Improving a minibinder against an Hpt domain-containing protein

The target is an Hpt domain-containing protein from Litoreibacter albidus.

Target sequence: MTQTSAVQIGLERIKLRFLSQLDDKLDLLELQLDQLLIPQKRANAMRAIQAEAHKISGTAPVIGLPELGSVAATVDTAIAGLSASAMTESVTRRLQAQVELLLETGALAVQGMSPDQ

Starting binder sequence: SGVDIVVVPFLNQKGEVMYLAGVVTLENGKQVNKRHTLKSIEELLDLLRKYTDDEEKIKEIEEAAKKGKNVNILIDADGVDVDVEPGNLDVENQ

Here is the predicted structure of the unmutated complex.
Amino acid sequence: MTQTSAVQIGLERIKLRFLSQLDDKLDLLELQLDQLLIPQKRANAMRAIQAEAHKISGTAPVIGLPELGSVAATVDTAIAGLSASAMTESVTRRLQAQVELLLETGALAVQGMSPDQ
Amino acid sequence: SGVDIVVVPFLNQKGEVMYLAGVVTLENGKQVNKRHTLKSIEELLDLLRKYTDDEEKIKEIEEAAKKGKNVNILIDADGVDVDVEPGNLDVENQ
């Protein structure tokens, strides 16, 4: 087996594992998105969303999901610049819109998963 | 009642610049989300013109998106608010 063949097989296995676990990550993100609306849970929700977005942003580009990686990086960066105690209604709506885009982009990636991959 | 739009420039696997846009509206108290994968700046402009005729703000969004920046847009009865953030393709962040 050549170096190129081993690398291609390894990346395909990583992509399939990532996508098989992505549904659970999206469920967590959706739960935490709802918790942004609850002031006493907001700080923990932001931290949880950022942690998942950071992981997705690091993996997705490498395995051929650049759209997912880019929107995850947007969420990670947006939260890094925010304080839960300073969240206004408009800033909260903006973050919610960014996380919704991540959720929809992730759902489409999961739908594109093929057994023949 | 307003419209939130998030624009995220990205590179596809061929190295071509594309734009992911998420549009969030409230309809009867329920959030409605639409996702667009846009192949060009012209498609982005066409999308924006569905929601506003404020050409000065559209030009501001165009200029930021061409630089690879992320753009957050709020459109309501008072007008168009544009917030520009660093993006993955932003040359100023390299």
């Amino acid at each position: 087996m050549t170096q190129t063949s081993a690398v291609q097989i390894g990346l395909e296995r990583i992509k399939l594992r990532f996508l098989s676990q992505l549904d659970d990550k999206l469920d967590l993100l959706e739960l935490q998105l709802d918790q942004l609306l609850i002031p006493q849970k907001r700080a923990n929700a932001m931290r949880a969303i950022q942690a998942e977005a950071h992981k997705i942003s690091g993996t997705a580009p490498v395995i051929g999901l650049p759209e997912l990686g880019s929107v995850a990086a947007t969420v990670d960066t947006a939260i890094a610049g925010l304080s839960a105690s300073a969240m206004t209604e408009s800033v909260t709506r903006r973050l919610q819109a960014q996380v919704e885009l991540l959720l929809e982009t992730g759902a489409l990636a999961v739908q594109g998963m093929s057994p023949d991959q | 009642s307003g419209v939130d739009i998030v624009v995220v420039p990205f590179l596809n696997q061929k190295g071509e610049v594309m734009y992911l846009a998420g549009v969030v509206t409230l309809e009867n108290g329920k959030q409605v989300n639409k996702r667009h994968t846009l192949k060009s700046i012209e498609e982005l402009l066409d999308l924006l013109r569905k929601y506003t005729d404020d050409e000065e703000k559209i030009k501001e969004i165009e200029e930021a998106a061409k630089k690879g920046k992320n753009v957050n847009i709020l459109i309501d009865a008072d007008g168009v608010d544009v917030d520009v953030e660093p993006g993955n393709l932003d040359v100023e962040n390299q």

All structures and effects described here come from computation, and none has been measured by experiment.

1. The R35Y variant's predicted grip on the target is looser than the starting design's. An aromatic ring replaces a flexible, positive side chain on binder strand 3. Neither design can be placed reliably on the target, so no contacts explain the loss. The starting design remains the baseline.

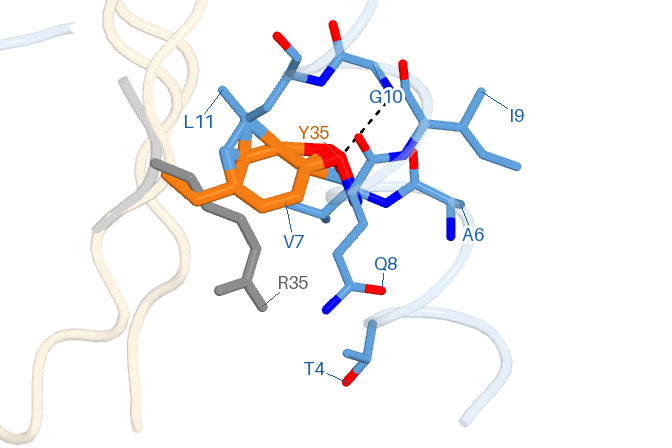
R35Y near target T4 and A6 to L11, with the old binder laid onto the new pose and, as in every close-up, the old side chain gray, the new one orange and target residues blue. Throughout, dashed lines are the polar contacts of just the one model drawn; the text follows the consensus of the predictions, so the two can differ.

2. Scoring Q31E suggests better binding to the target. The binder now takes a defined position, with E31 on strand 3 close to target E100. Two neighboring negative charges should repel, so this contact does not account for the gain. Q31E enters the baseline.

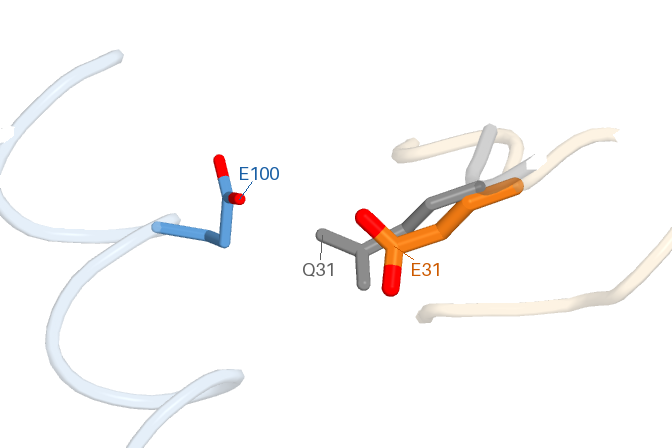
Q31E with target E100.

3. The model suggests that N72H leaves affinity lower than before. On strand 4, binder N72 rests against target R94 and hydrogen-bonds to target Q98; histidine keeps only the first contact. Binder D81 and D83 lose interactions with target R94, while binder E85 trades its hydrogen bond to target Q98 for a salt bridge to that arginine. The small amide seems to suit this polar network better, and N72 stays.

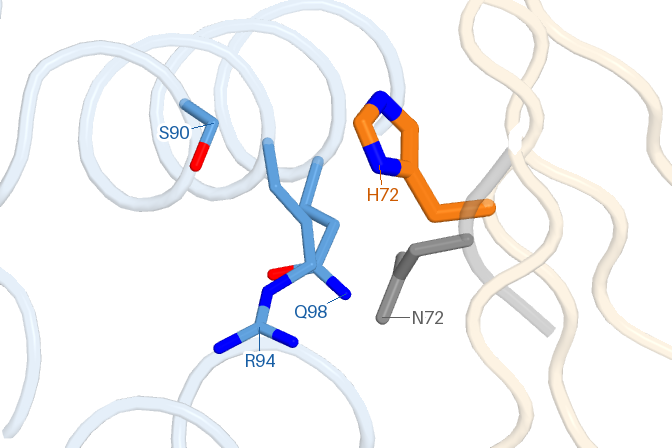
N72H with target S90, R94 and Q98.

4. Per the model, R35P probably does not alter affinity. Binder R35 forms a salt bridge with target E67, lies along target L101, E104, T105 and L108, and hydrogen-bonds to the threonine. Proline instead contacts target E104 and P115 and makes a backbone hydrogen bond with target D116. Binder F10 also gains target P66 and S70, and binder Q13 gains target G64, which may offset the losses. The baseline keeps R35.

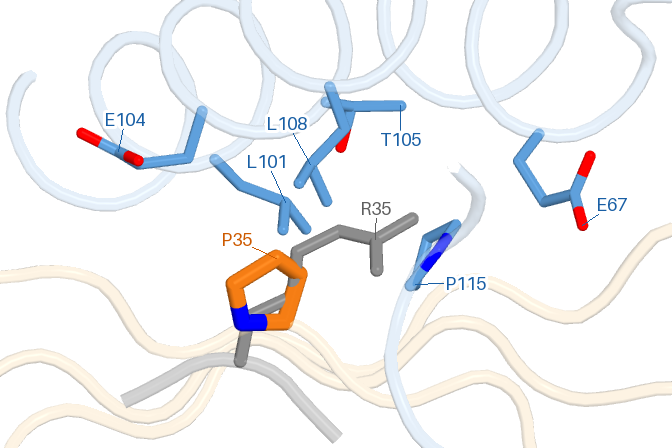
R35P with target E67, L101, E104, T105, L108 and P115.

5. Here T37R is examined, and predicted binding is enhanced by it. On strand 3, binder T37 hydrogen-bonds to target E67. The longer, positive arginine makes a salt bridge there and lies against both that glutamate and target P115, while binder Q13 picks up target P66. Charge pairing and extra reach plausibly explain the gain, and T37R is carried forward.

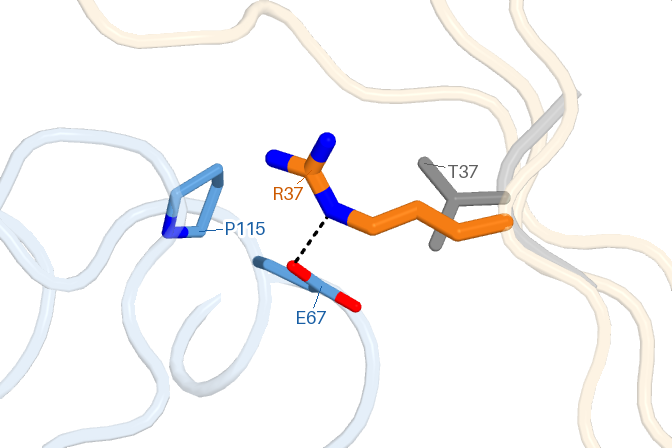
T37R with target E67 and P115.

6. The V7I variant's modelled grip is no tighter or looser than before. Neither side chain at this strand 1 position keeps up a contact with the target, so the added carbon presumably has nothing to engage. The baseline retains V7.

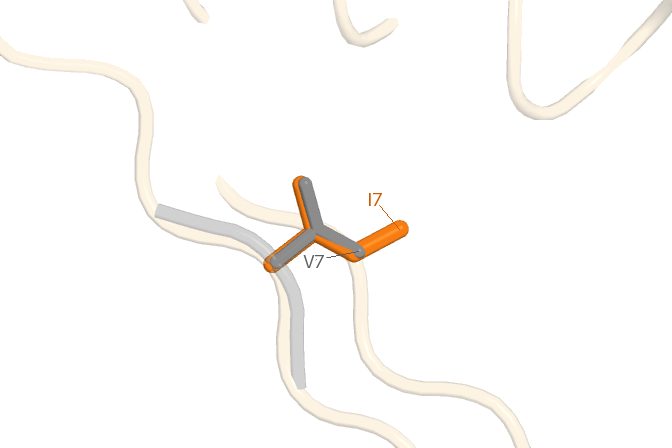
V7I, with no target residue close enough to be drawn.

7. Scoring N33F suggests stronger binding. Binder N33, on strand 3, meets only target E100, whereas phenylalanine spans target E100, L101 and E104. The ring probably covers the leucine and the carbon stems of the glutamates: even an acidic stretch of helix offers nonpolar surface. N33F joins the baseline.

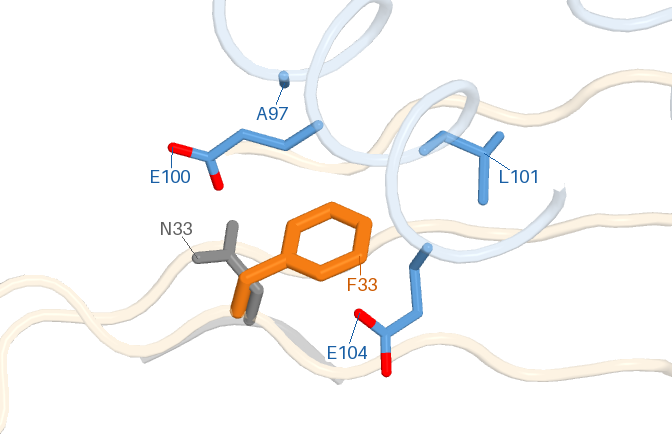
N33F with target A97, E100, L101 and E104.

8. The model suggests that E85L leaves affinity far lower than before. Binder E85, on strand 5, only grazes target A78 and Q98, and leucine grazes only the latter. Binder D83 also stops resting against target R94. A nonpolar residue may unsettle this polar region, though such modest contact changes do not explain so large a loss. E85 stays.

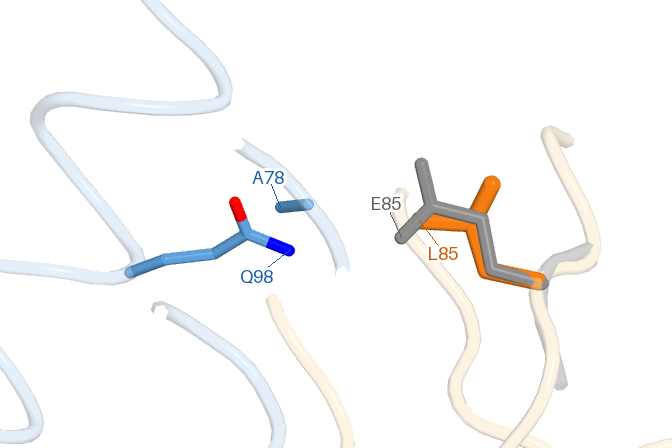
E85L with target A78 and Q98.

9. Per the model, L20W probably lowers affinity sharply. Binder L20, on strand 2, sits against target E67; with tryptophan, the binder no longer has a dependable placement. The likely reading is that the bulky indole does not fit between sheet and target. The substitution is dropped.

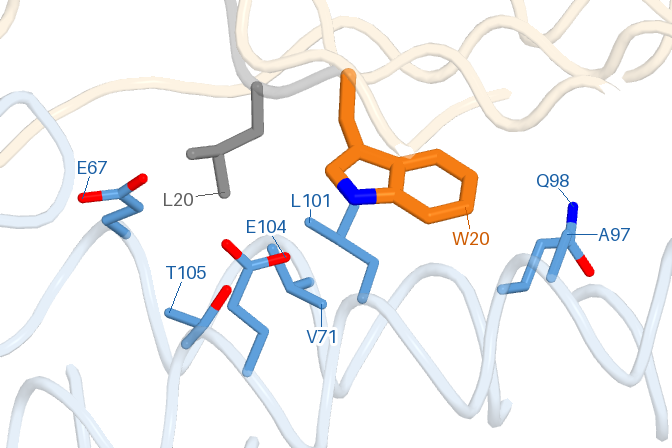
L20W with target E67, V71, A97, Q98, L101, E104 and T105.

10. Here L20M is examined, and computed binding is greatly diminished by it. Methionine keeps the contact with target E67 and adds target V71 and L101, while binder V8 also reaches target V71. More contact evidently need not mean a better design. The longer chain may crowd the site, but the contacts alone do not show why it fares so poorly. The baseline is unchanged.

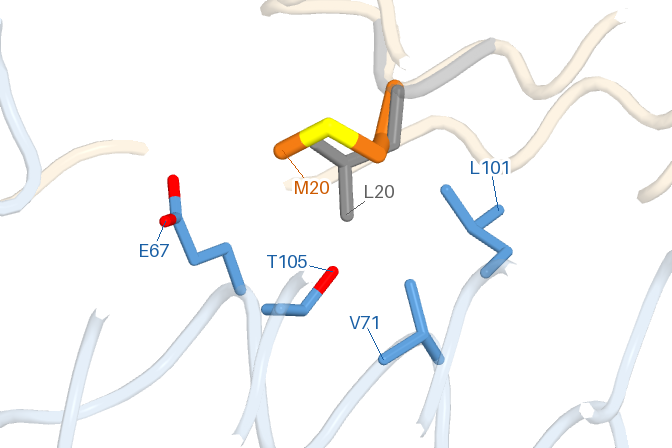
L20M with target E67, V71, L101 and T105.

11. The L20A variant's predicted grip is tighter than before. Alanine still meets target E67, and binder V8 gains target V71, although binder R35 loses target L101 and T105, including the hydrogen bond. Taken with tryptophan and methionine, this suggests a cramped site where a small side chain lets the sheet settle against the helices. L20A is kept.

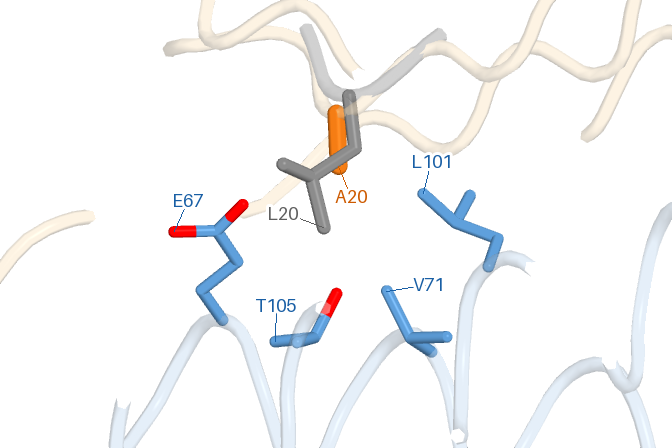
L20A with target E67, V71, L101 and T105.

12. Scoring K14Q suggests unchanged binding. Binder K14 lies in a loop with no lasting target contact, and glutamine merely brushes target D116. The charge at this peripheral site appears to matter little, and K14 remains.

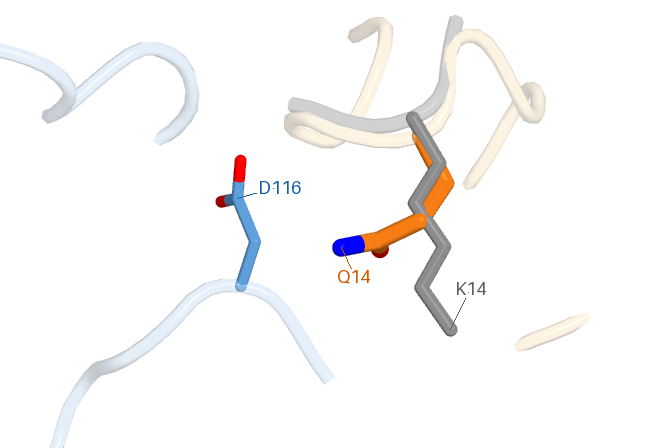
K14Q with target D116.

13. The model suggests that D4Q leaves affinity about where it was. On strand 1, binder D4 lies against target R93 and forms a salt bridge with it; glutamine stays alongside but hydrogen-bonds to its backbone. Binder E31 takes over the salt bridge and leaves target E100, while binder V6 shifts from target Q98 to L101. A neighbor thus seems to compensate for the lost charge. The baseline keeps D4.

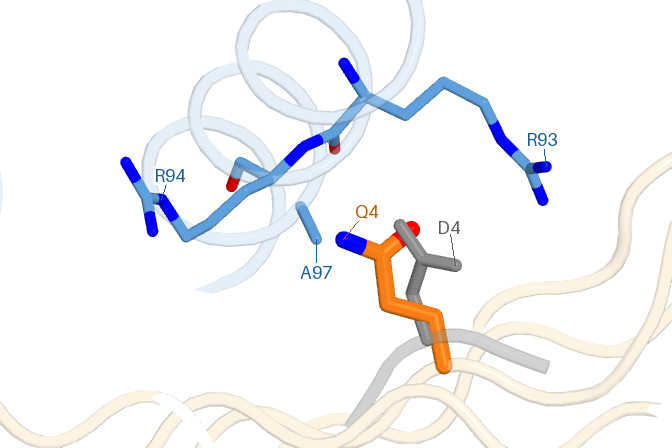
D4Q with target R93, R94 and A97.

14. Per the model, G2E/N12D/A21S probably does not alter affinity. Binder positions 2, in a loop, and 21, on strand 2, skim target R93 and L101 respectively, both before and after. Binder position 12, on strand 1, loses a faint contact with target P66, and binder V6 gains target L101. All three sites look marginal, though opposing effects could cancel. None of the substitutions is kept.

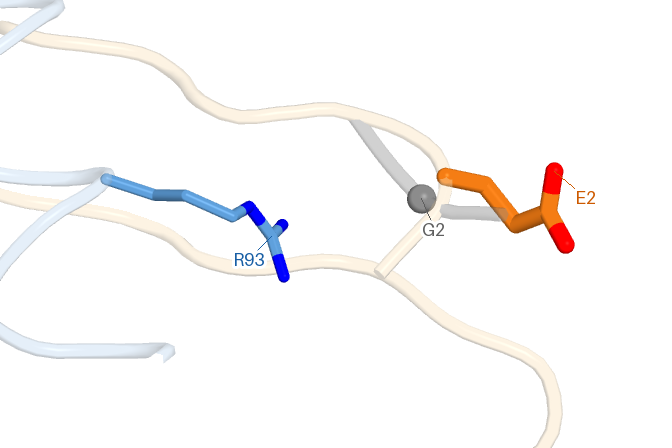
G2E with target R93.

15. Here R35Y/N72Y/E85N is examined, and expected binding is severely diminished. In the baseline, binder R35 pairs with target E67 and contacts target E104 and L108, binder N72 engages target R94 and Q98, and binder E85 lightly touches that same region. The variant cannot be positioned with confidence. Each position has been costly to change in an earlier variant, but the blame here cannot be divided. The baseline stands.

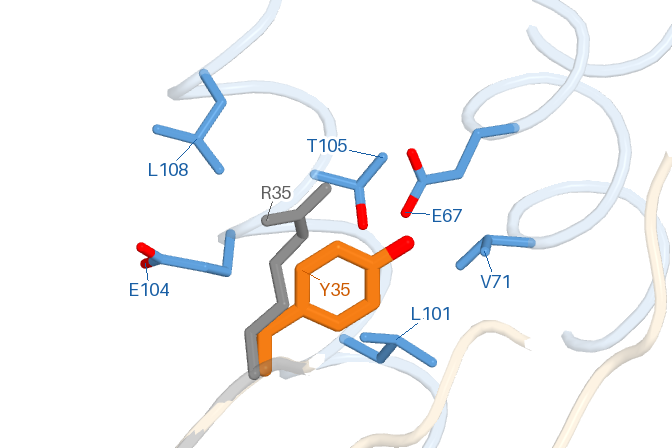
R35Y with target E67, V71, L101, E104, T105 and L108, the variant laid onto the earlier design's pose.

16. The F33D variant's predicted grip is far looser than before. Where binder F33 covers target E100, L101 and E104, aspartate rests only against the last and brings negative charge near both glutamates. Binder V6 and R35 gain target L101, and the arginine regains its hydrogen bond to target T105, but repulsion and the missing ring apparently outweigh these gains. F33 stays.

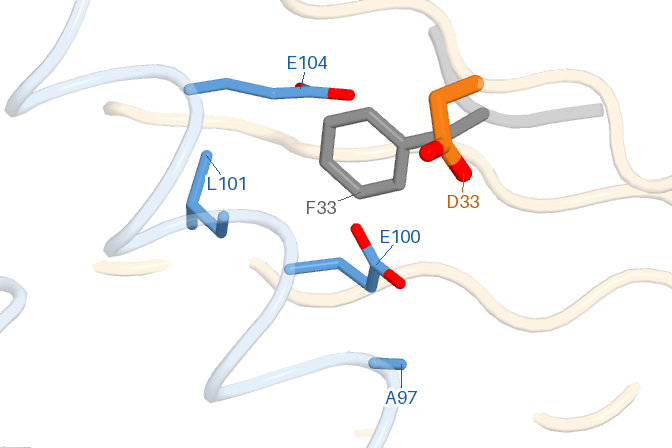
F33D with target A97, E100, L101 and E104.

17. Scoring R35K/N70T/L74H suggests better binding. Binder K35 keeps the salt bridge to target E67 and the contacts with target E104 and L108, and adds target L101 and T105. In a loop, binder T70 touches and hydrogen-bonds to target T74, as asparagine does. On strand 4, binder H74 settles against target R93, where leucine only skims target S90 and R93. Elsewhere, binder V6 gains target L101, and binder N88 loses a hydrogen bond to target S70. Closer packing may explain the gain, but no single substitution can be credited. All three are carried forward.

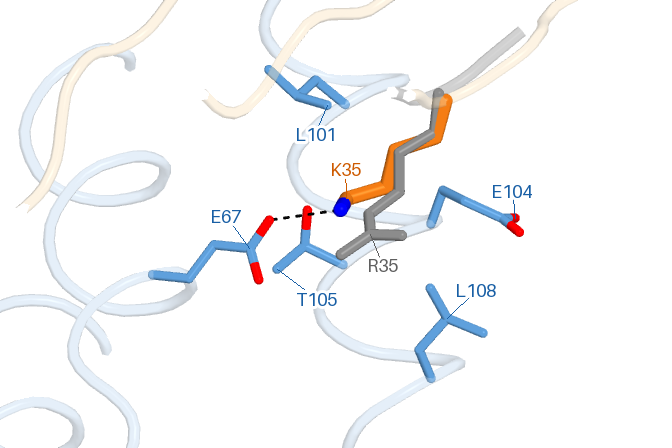
R35K with target E67, L101, E104, T105 and L108.

The best design overall carries L20A/Q31E/N33F/R35K/T37R/N70T/L74H. It is predicted to bind far better than the starting design, through a confidently modelled interface.

Final binder sequence: SGVDIVVVPFLNQKGEVMYAAGVVTLENGKEVFKKHRLKSIEELLDLLRKYTDDEEKIKEIEEAAKKGKTVNIHIDADGVDVDVEPGNLDVENQ

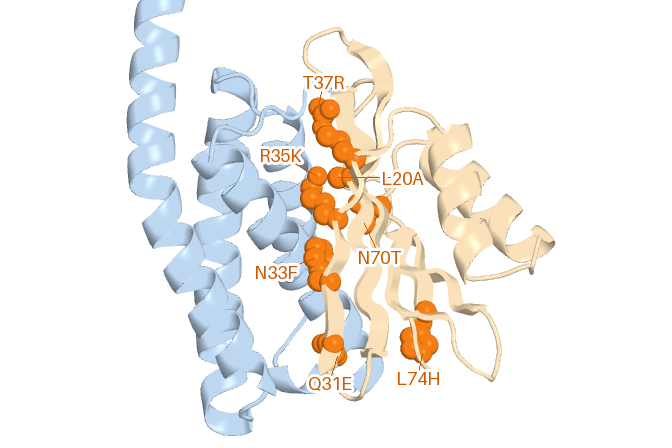
The whole final complex, with the target pale blue, the binder pale orange and the side chains that differ from the start as orange spheres.

The predictions favor a binder sheet laid across the target's helices, with strand 3 matched to an acidic, partly nonpolar surface. That means long, positive side chains at binder positions 35 and 37 to pair with target E67, although proline is tolerated at 35, and a nonpolar ring at binder position 33 over target E100, L101 and E104. Binder position 20 does best small. Compact valines supply further packing: binder V6 and V24 around target A97, and binder V8 against target S70, V71 and T74.

Around target R93, R94 and Q98, the predictions favor acidic and polar partners. Binder D4 and D83 make salt bridges, binder N72 and E85 make hydrogen bonds, and binder H74 lies against target R93. Binder E31 is also favored, for reasons the contacts leave open. The binder changes to avoid are tryptophan or methionine at 20, negative charge at 33, histidine at 72, leucine at 85 and, on less direct evidence, tyrosine at 35.